# A nanobody against the loops of a pentapeptide repeat protein

The site on this pentapeptide repeat-containing protein from Acaryochloris posed a problem of mixed chemistry. It was almost all loop, with phenylalanines, leucines and prolines lying among charged side chains and exposed backbone. A binder had to cover greasy surface without leaving polar groups stranded. All structures and binding outcomes here were computed, and none was measured in an assay.

Target: MVRALLRFGSGNFDLLEILRGGPDAWNQWREENPNQEINLSGADLSGANLHSADLHNAKLSSAKLNGADLRSADLSDAKLNDANLTRAKLSSAKLNNANLVGANLFGAHLFNTDFTNVNLRRAELFGAILFEETKIDPKWLPKPHPR

Starting nanobody: QVQLVESGGGLVQAGDSLRLSCAASGRTSSFSADGWFRQALGKEREFVAVIIRITGSTYYTDSVKGRFTISRDNAKNTVYLQMNSLKPEDTAVYYCARRNYLNFPTLFEPEGYDYWGQGTQVTVSS

This is the structural model for those sequences.
Amino acid sequence: MVRALLRFGSGNFDLLEILRGGPDAWNQWREENPNQEINLSGADLSGANLHSADLHNAKLSSAKLNGADLRSADLSDAKLNDANLTRAKLSSAKLNNANLVGANLFGAHLFNTDFTNVNLRRAELFGAILFEETKIDPKWLPKPHPR
Amino acid sequence: QVQLVESGGGLVQAGDSLRLSCAASGRTSSFSADGWFRQALGKEREFVAVIIRITGSTYYTDSVKGRFTISRDNAKNTVYLQMNSLKPEDTAVYYCARRNYLNFPTLFEPEGYDYWGQGTQVTVSS
């Protein structure tokens, strides 16, 4: 766990250990540490329970979030460049103002997901599961051609 | 539960126009797209046109581009297919379809659609 403090630390905290305690423990820690930088770049969070987690402003570049439960999570202003979000559960998640450049959203569930003011350049959206309730600028949607 | 009913088919001459209607009824629910498919005798059901609800974007199979127009009247819960410059090759049973969610790999495939009308025959004679 020492390596996790040095790699992901804002101060001397082991962010992965706090996250493994569950989203309620994480959110309580965020309330107690509101000015701490959250650097989880490159972290393996695959399959993690992040339901309703407060991850606003988090650095998650290249993080493995495949299959993660991010329902109702706050990812506003997060850096998710090149993140693996394949098959992630993102229903009702807030991603407003996030950077999702190069992120992989194949198979992600996007019911009521808020992509307001996002950067989705080069993101993989072709295989994502979108709904009428997905808040996304149409310019980011794939432009497929019938065969 | 949604019920789709097509109307407006018939027998016409090559070069004529027809307008198909598809009225949706039943319990109001979210949906992502409405489409038209067709099936000629001895052939598989094929994609004709789709309109995506959240963007208004439309897509057409190549053989109908510039001749057919899909549109939607939200107040009437009705989708239309305006078919101009009809050709004998357009002869088919035309089906309207509705899907609940949007997934681009299946957008042009019958398997991606959740509700189907019973179909209306369009016959174009030379």
């Amino acid at each position: 766990m020492v390596r996790a403090l040095l790699r992901f630390g804002s101060g001397n905290f082991d962010l992965l250990e706090i996250l493994r305690g569950g989203p309620d423990a994480w959110n309580q820690w965020r309330e107690e540490n509101p000015n701490q930088e959250i650097n989880l770049s490159g972290a393996d969070l695959s399959g993690a329970n992040l339901h309703s987690a407060d991850l606003h402003n988090a650095k998650l570049s290249s993080a493995k979030l495949n299959g993660a439960d991010l329902r109702s999570a706050d990812l506003s202003d997060a850096k998710l460049n090149d993140a693996n979000l394949t098959r992630a559960k993102l229903s009702s998640a807030k991603l407003n103002n996030a950077n999702l450049v190069g992120a992989n959203l194949f198979g992600a569930h996007l019911f009521n997901t808020d992509f307001t003011n996002v950067n989705l350049r080069r993101a993989e959206l072709f295989g994502a599961i979108l709904f009428e309730e997905t808040k996304i600028d149409p310019k980011w949607l794939p432009k497929p051609h019938p065969r | 539960q949604v019920q789709l009913v097509e109307s407006g088919g018939g027998l016409v001459q090559a070069g004529d126009s027809l307008r198909l209607s598809c009225a949706a009824s039943g319990r109001t629910s979210s949906f992502s797209a409405d489409g038209w498919f067709r099936q000629a005798l001895g052939k598989e059901r094929e994609f004709v046109a789709v309109i995506i609800r959240i963007t208004g974007s439309t897509y057409y199979t190549d053989s109908v581009k510039g001749r057919f127009t899909i549109s939607r009247d939200n107040a009437k819960n009705t989708v239309y297919l305006q078919m101009n410059s009809l050709k004998p090759e357009d002869t088919a049973v035309y089906y309207c379809a509705r899907r609940n969610y949007l997934n681009f790999p299946t957008l042009f495939e019958p398997e991606g659609y959740d509700y189907w009308g019973q179909g209306t025959q369009v016959t174009v004679s030379s």

Numbering runs sequentially along each chain, not by an antibody scheme. Every change was made in the binder, and each mutant was built from and compared with the current lead, initially the starting nanobody.

## CDR3 and CDR2 at the aromatic and proline patches

The first change was P105I, in CDR3, where the proline lay against target F126 and G127. The mutant and the current lead were predicted to bind about equally, so the lead stayed. Isoleucine also reached target F106, but binder N103 lost its hydrogen bond to the target's A128 backbone, perhaps cancelling the gain.

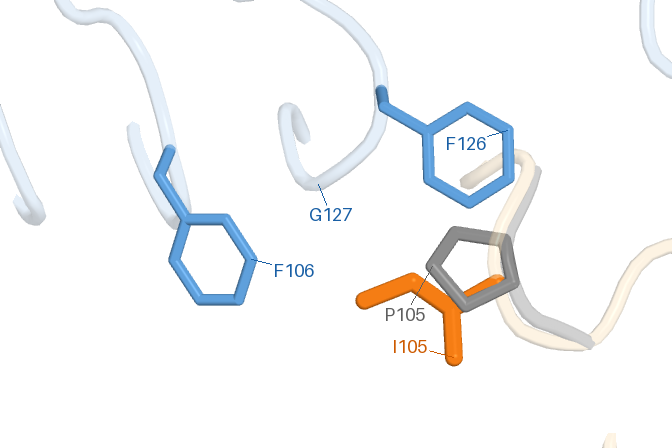
P105I beside target F106, F126 and G127, with the old side chain gray, the new one orange and target residues blue. Each close-up shows one of several predicted models, with close polar atoms joined by dashes; a bond that most other predictions lack is treated as absent in the text.

T55D changed a CDR2 threonine that rested on target P138. The model expected improved binding, and this mutant became the current lead. Aspartate kept P138 and reached target L141, while binder I54 gained target L130 and F131. With no salt bridge formed, the benefit may have come from better seating of the neighboring isoleucine.

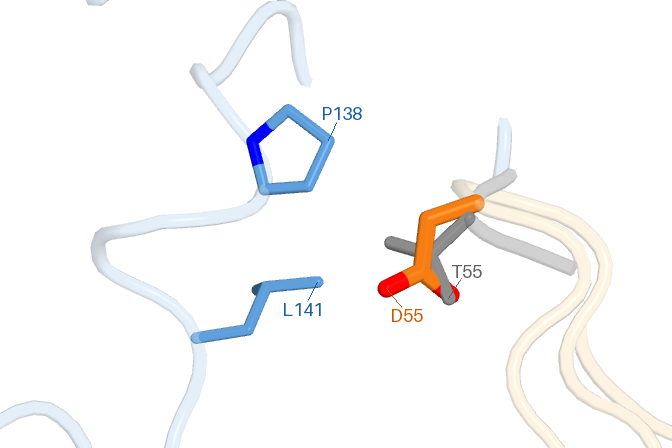
T55D beside target P138 and L141.

F108D replaced a CDR3 ring that lay along target P144, H145 and P146. The binder's predicted hold was far weaker, and the mutant could not be placed reliably. Prolines offer flat, nonpolar faces that suit an aromatic ring, and a small carboxylate probably could not cover them.

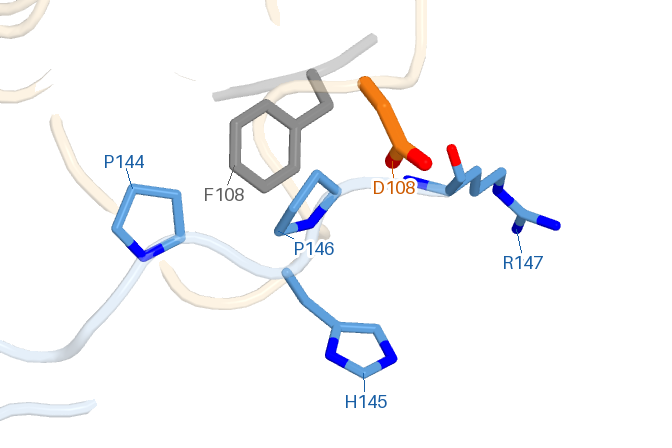
F108D beside target P144, H145, P146 and R147.

Y59E, N103T and F104N came together. In CDR2, Y59 had hydrogen-bonded to the target's P142 backbone and touched K143 and P144. In CDR3, N103 had bonded to the backbone of target G127 and A128, and F104 had contacted F126, P142 and P144. The modelled complex was far weaker, with no dependable arrangement. Losing both rings was a plausible cause, though no change was isolated.

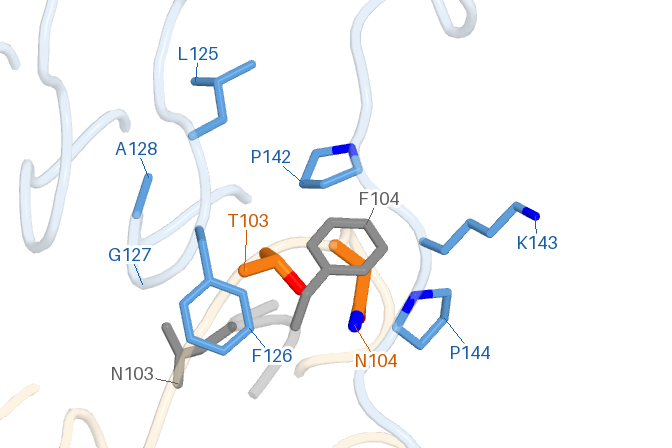
N103T and F104N near target F126, G127, A128, P142 and P144.

## Around target L130 and E132

R53L and L102I were paired. CDR2 residue R53 had formed a salt bridge with target E132, while CDR3 residue L102 had lain against target L130 and shared a backbone hydrogen bond with it. Against the current lead, this mutant was predicted to bind far more weakly. I102 kept its contacts, but L53 made no lasting ones. Binder R27 took over E132, and binder F31 displaced I54 from L130 and F131, suggesting a shifted, poorer fit.

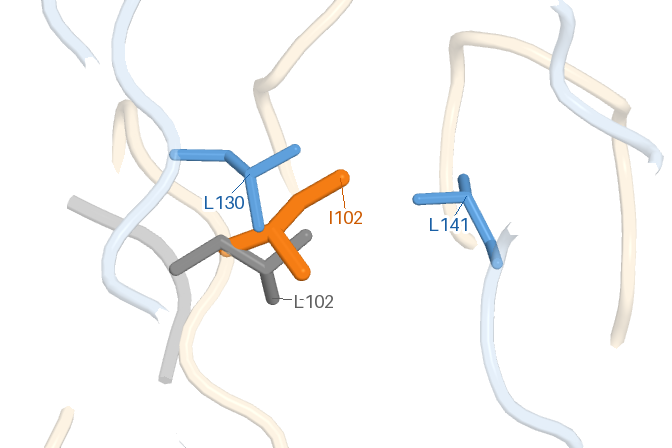
L102I, in the mutant also carrying R53L, beside target L130 and L141.

L102I was then made alone, again at the leucine bonded to target L130. The model expected sharply diminished binding and found no trustworthy placement. Isoleucine branches next to the backbone, which may have strained the loop as it then stood. This change could have been enough to explain the preceding result.

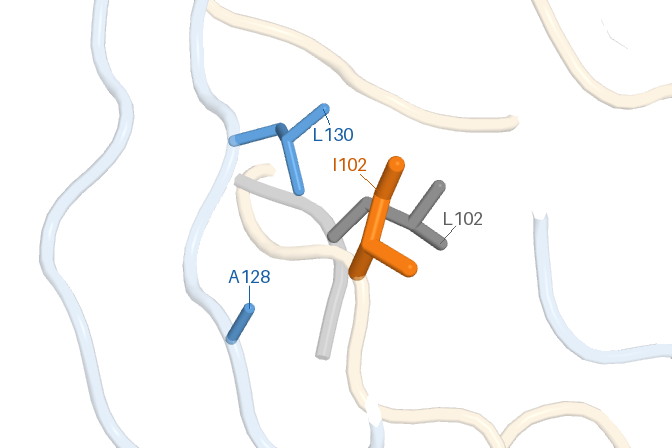
L102I beside target A128 and L130.

N100F, F104I and P105L altered CDR3 together. N100 had only grazed target F131, F104 had contacted F126, P142 and P144, and P105 had met F126 and G127. The computed hold was far weaker, and the binding geometry was uncertain. Added bulk at 100 or the missing ring at 104 might each have been responsible.

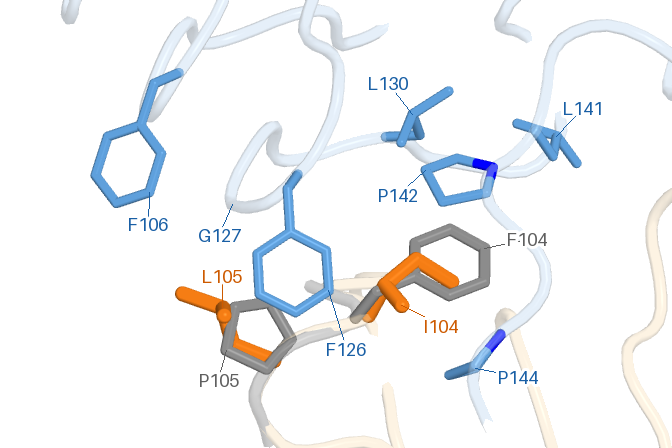
F104I and P105L near target F106, F126, G127, P142 and P144.

N100G, L102I and P105I changed the asparagine grazing target F131, the leucine on L130 and the proline on F126 and G127. The predicted complex was tighter, and all three changes entered the current lead. I102 kept the backbone bond, though not the side-chain contact in this model, and I105 added target F106. Binder S32, in CDR1, gained target F131 and a hydrogen bond to the E132 backbone, and binder K65 bonded to H145. Binder Y59, N103 and F108 gave up target K143, A128 and H145, respectively.

Neither isoleucine had helped alone. Glycine may have given the loop freedom to accommodate them, but it was never tested separately.

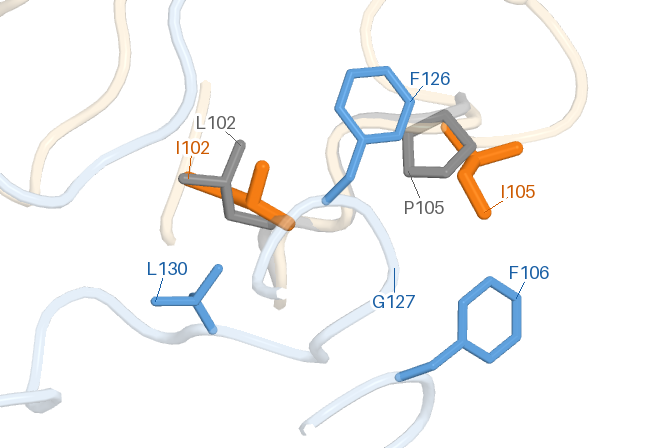
P105I and L102I beside target F106, F126, G127 and L130.

## CDR2 and its neighbors

D55E lengthened the aspartate that touched target P138 and L141. Compared with the current lead, the mutant was predicted to bind more weakly. Glutamate kept only P138, and binder K65 lost its bond to target H145. Since the charge was unchanged, side-chain length and shape probably mattered here.

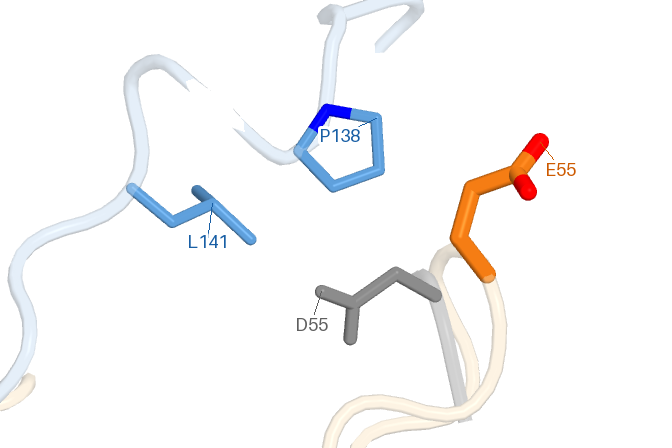
D55E beside target P138 and L141.

R53L, now alone, removed the arginine salt-bridged to target E132. The model expected essentially unaltered binding, and the lead was kept. Leucine still touched E132, although the bond from binder K65 to target H145 disappeared. The salt bridge apparently contributed little, as is common for ion pairs exposed to water.

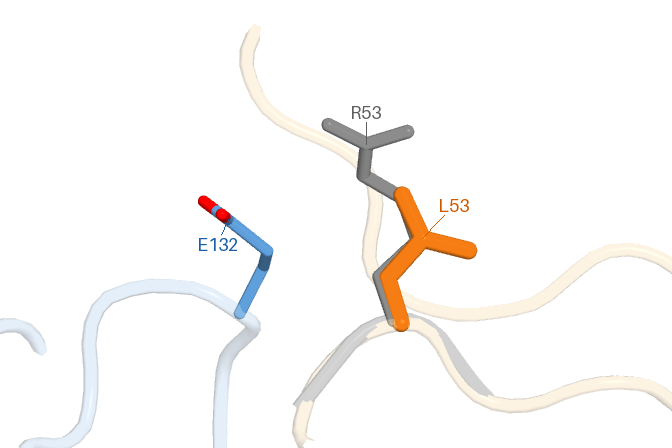
R53L beside target E132.

I54W and N103R replaced an isoleucine nestled among target L130, F131 and L141 and an asparagine touching G127. The predicted hold was far weaker, with no reliable docking. Either larger side chain could have crowded the interface, and their effects could not be separated.

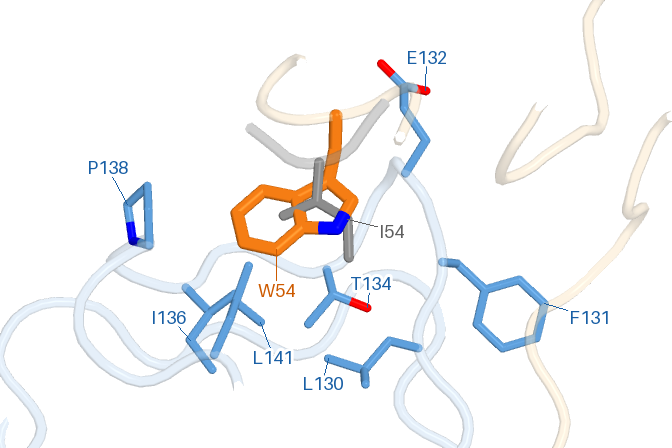
I54W, with the mutant laid onto the earlier design's pose, among target L130, F131, E132, P138 and L141.

G56D in CDR2 and E111D in CDR3 changed residues that had no persistent contact with the target. The modelled complex was tighter, and both changes joined the current lead. Neither aspartate made a lasting contact either, and the R53 salt bridge to target E132 and the K65 bond to target H145 were absent. The contacts did not explain the gain.

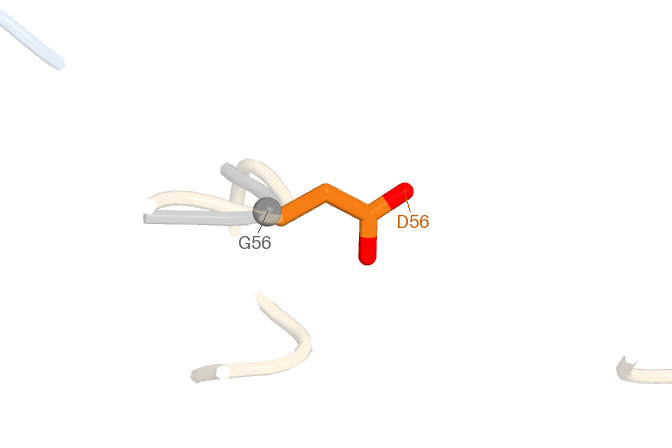
G56D, with no target residue close enough to be drawn.

## The stretch from target I129 to E132

I102L restored leucine where isoleucine now both touched target L130 and bonded to its backbone. This mutant was predicted to bind more weakly than the current lead. Leucine kept both interactions, but binder S32 lost target F131 and its bond to the E132 backbone, and binder N103 lost its bond to G127. The preference at 102 had reversed, suggesting that it depended on the surrounding loop.

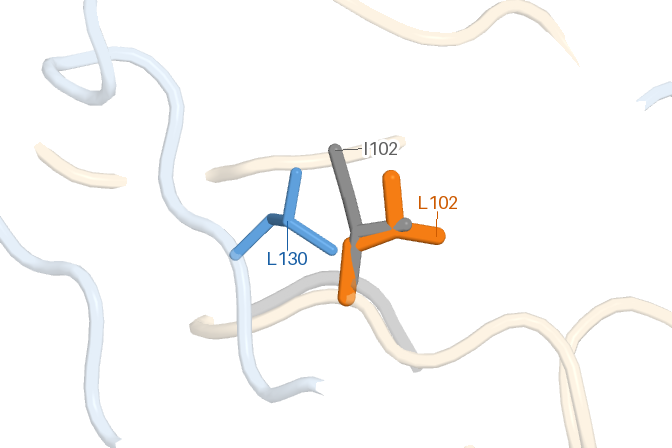
I102L beside target L130.

S32R, D55T and Y101E were combined. S32 had contacted target F131 and E132 and bonded to the latter's backbone, D55 had rested on P138, and CDR3 residue Y101 had covered I129 and F131. The model expected greatly diminished binding and settled on no clear placement. Crowding at 32, a charge against nonpolar surface at 101 and the undoing of T55D were all possible contributors.

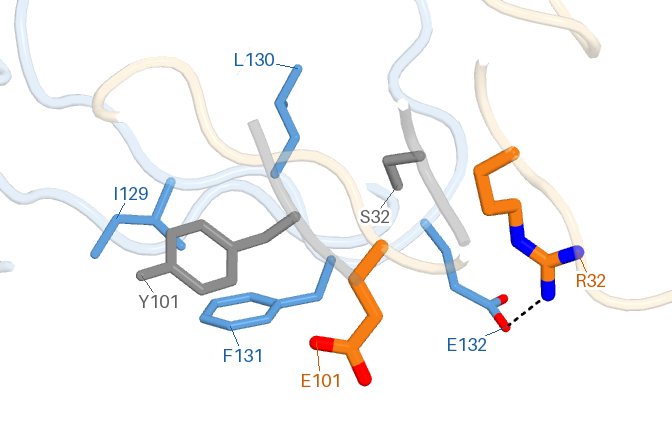
S32R and Y101E near target I129, L130, F131 and E132.

I54R and I102L replaced the isoleucine among target L130, F131 and L141 and the one bonded to L130. The computed hold was far weaker. Arginine touched target P138 and hydrogen-bonded to the backbone of F131, E132 and T134, while L102 kept its contacts. Binder S32 lost target F131, F104 lost L130, and D62 lost its bond to H145. The drop exceeded that from I102L alone, suggesting that the new hydrogen bonds did not repay the lost hydrophobic fit.

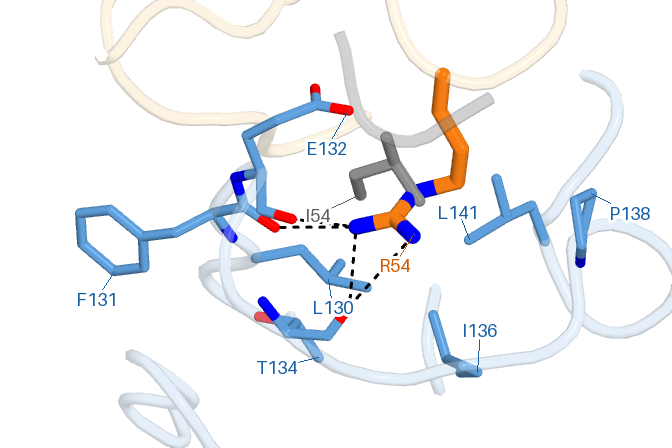
I54R among target L130, F131, E132, T134, P138 and L141.

## The proline-rich tail and the CDR3 loop

Y59M removed the tyrosine that lay on target P144 and bonded to the P142 backbone. The predicted complex was far weaker, and its geometry was unresolved. Methionine has neither a flat ring nor a hydroxyl, so it probably could fill neither role.

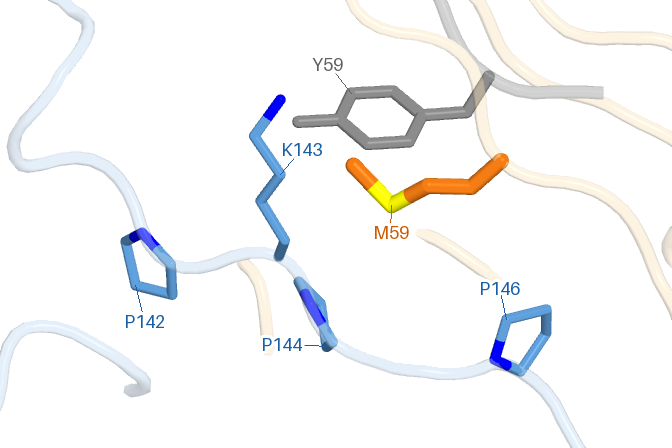
Y59M beside target P142, K143, P144 and P146.

G100L added a side chain where glycine had only brushed target F131. Against the current lead, the mutant was predicted to bind far more weakly. Leucine just skimmed target E132. Binder F31 moved onto target L130, F131 and T134, while S32 lost F131 and its E132 backbone bond, and R53 left E132. Bulk at 100 seemed to rearrange the neighboring loops.

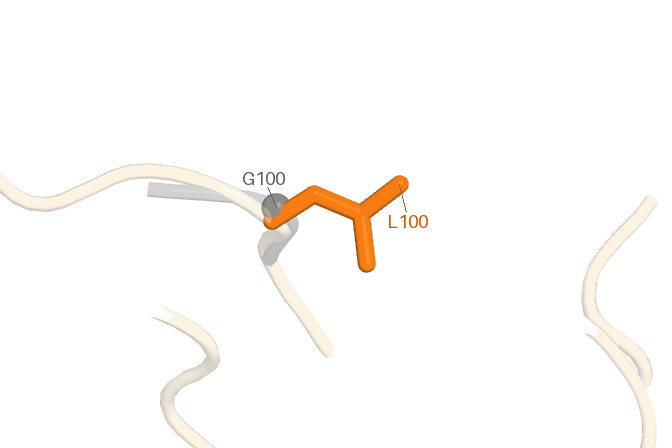
G100L, with the old binder laid onto the new pose and no target residue close enough to be drawn.

Y101F, I102L and I105L were conservative changes to residues touching target I129 and F131, L130, and F106, F126 and G127, respectively. The model expected diminished binding. All three positions kept their partners, but the hydrogen bonds from binder S32 to target E132 and from binder D62 to target H145 were lost. I102L alone had given a comparable drop, so the other changes could not be blamed individually.

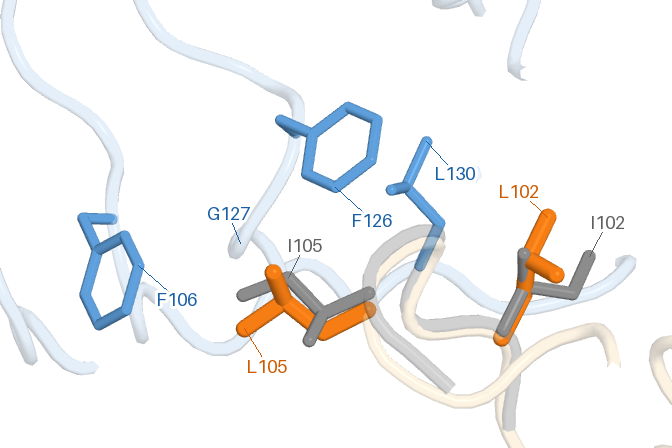
I105L and I102L beside target F106, F126, G127 and L130.

## What the predictions favored

The best design carried T55D, G56D, N100G, L102I, P105I and E111D. It was predicted to bind far better than the starting nanobody, with a confidently modelled interface.

Final nanobody: QVQLVESGGGLVQAGDSLRLSCAASGRTSSFSADGWFRQALGKEREFVAVIIRIDDSTYYTDSVKGRFTISRDNAKNTVYLQMNSLKPEDTAVYYCARRGYINFITLFEPDGYDYWGQGTQVTVSS

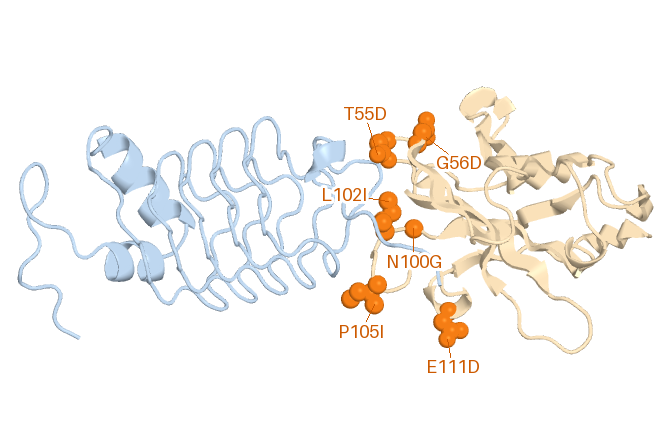
The whole final complex, with the target pale blue, the binder pale orange and side chains differing from the start shown as orange spheres.

The predictions favored aromatic rings against the target's proline-rich tail. Binder Y59 and F108 had the clearest support, since a single change at either was very costly. Binder F104 spanned target F126, L130, P142 and P144, and Y101 covered I129 and F131, although these rings were only replaced in combinations. Isoleucine at binder 54 suited the nonpolar patch of target L130, F131 and L141.

Polar recognition ran largely through the target's backbone, with binder S32 bonding to E132, Y59 to P142, I102 to L130, N103 to G127 and F104 to F126. The salt bridge from binder R53 appeared dispensable. Aspartate was preferred to threonine or glutamate at binder 55, and the aspartates at 56 and 111 helped as a pair for unclear reasons. In CDR3, the predictions favored G100, I102 and I105 as a set. They argued against bulk at 100, large or charged replacements at 54, stripping rings from the proline-rich tail, and using isoleucine at 102 without its accompanying loop changes.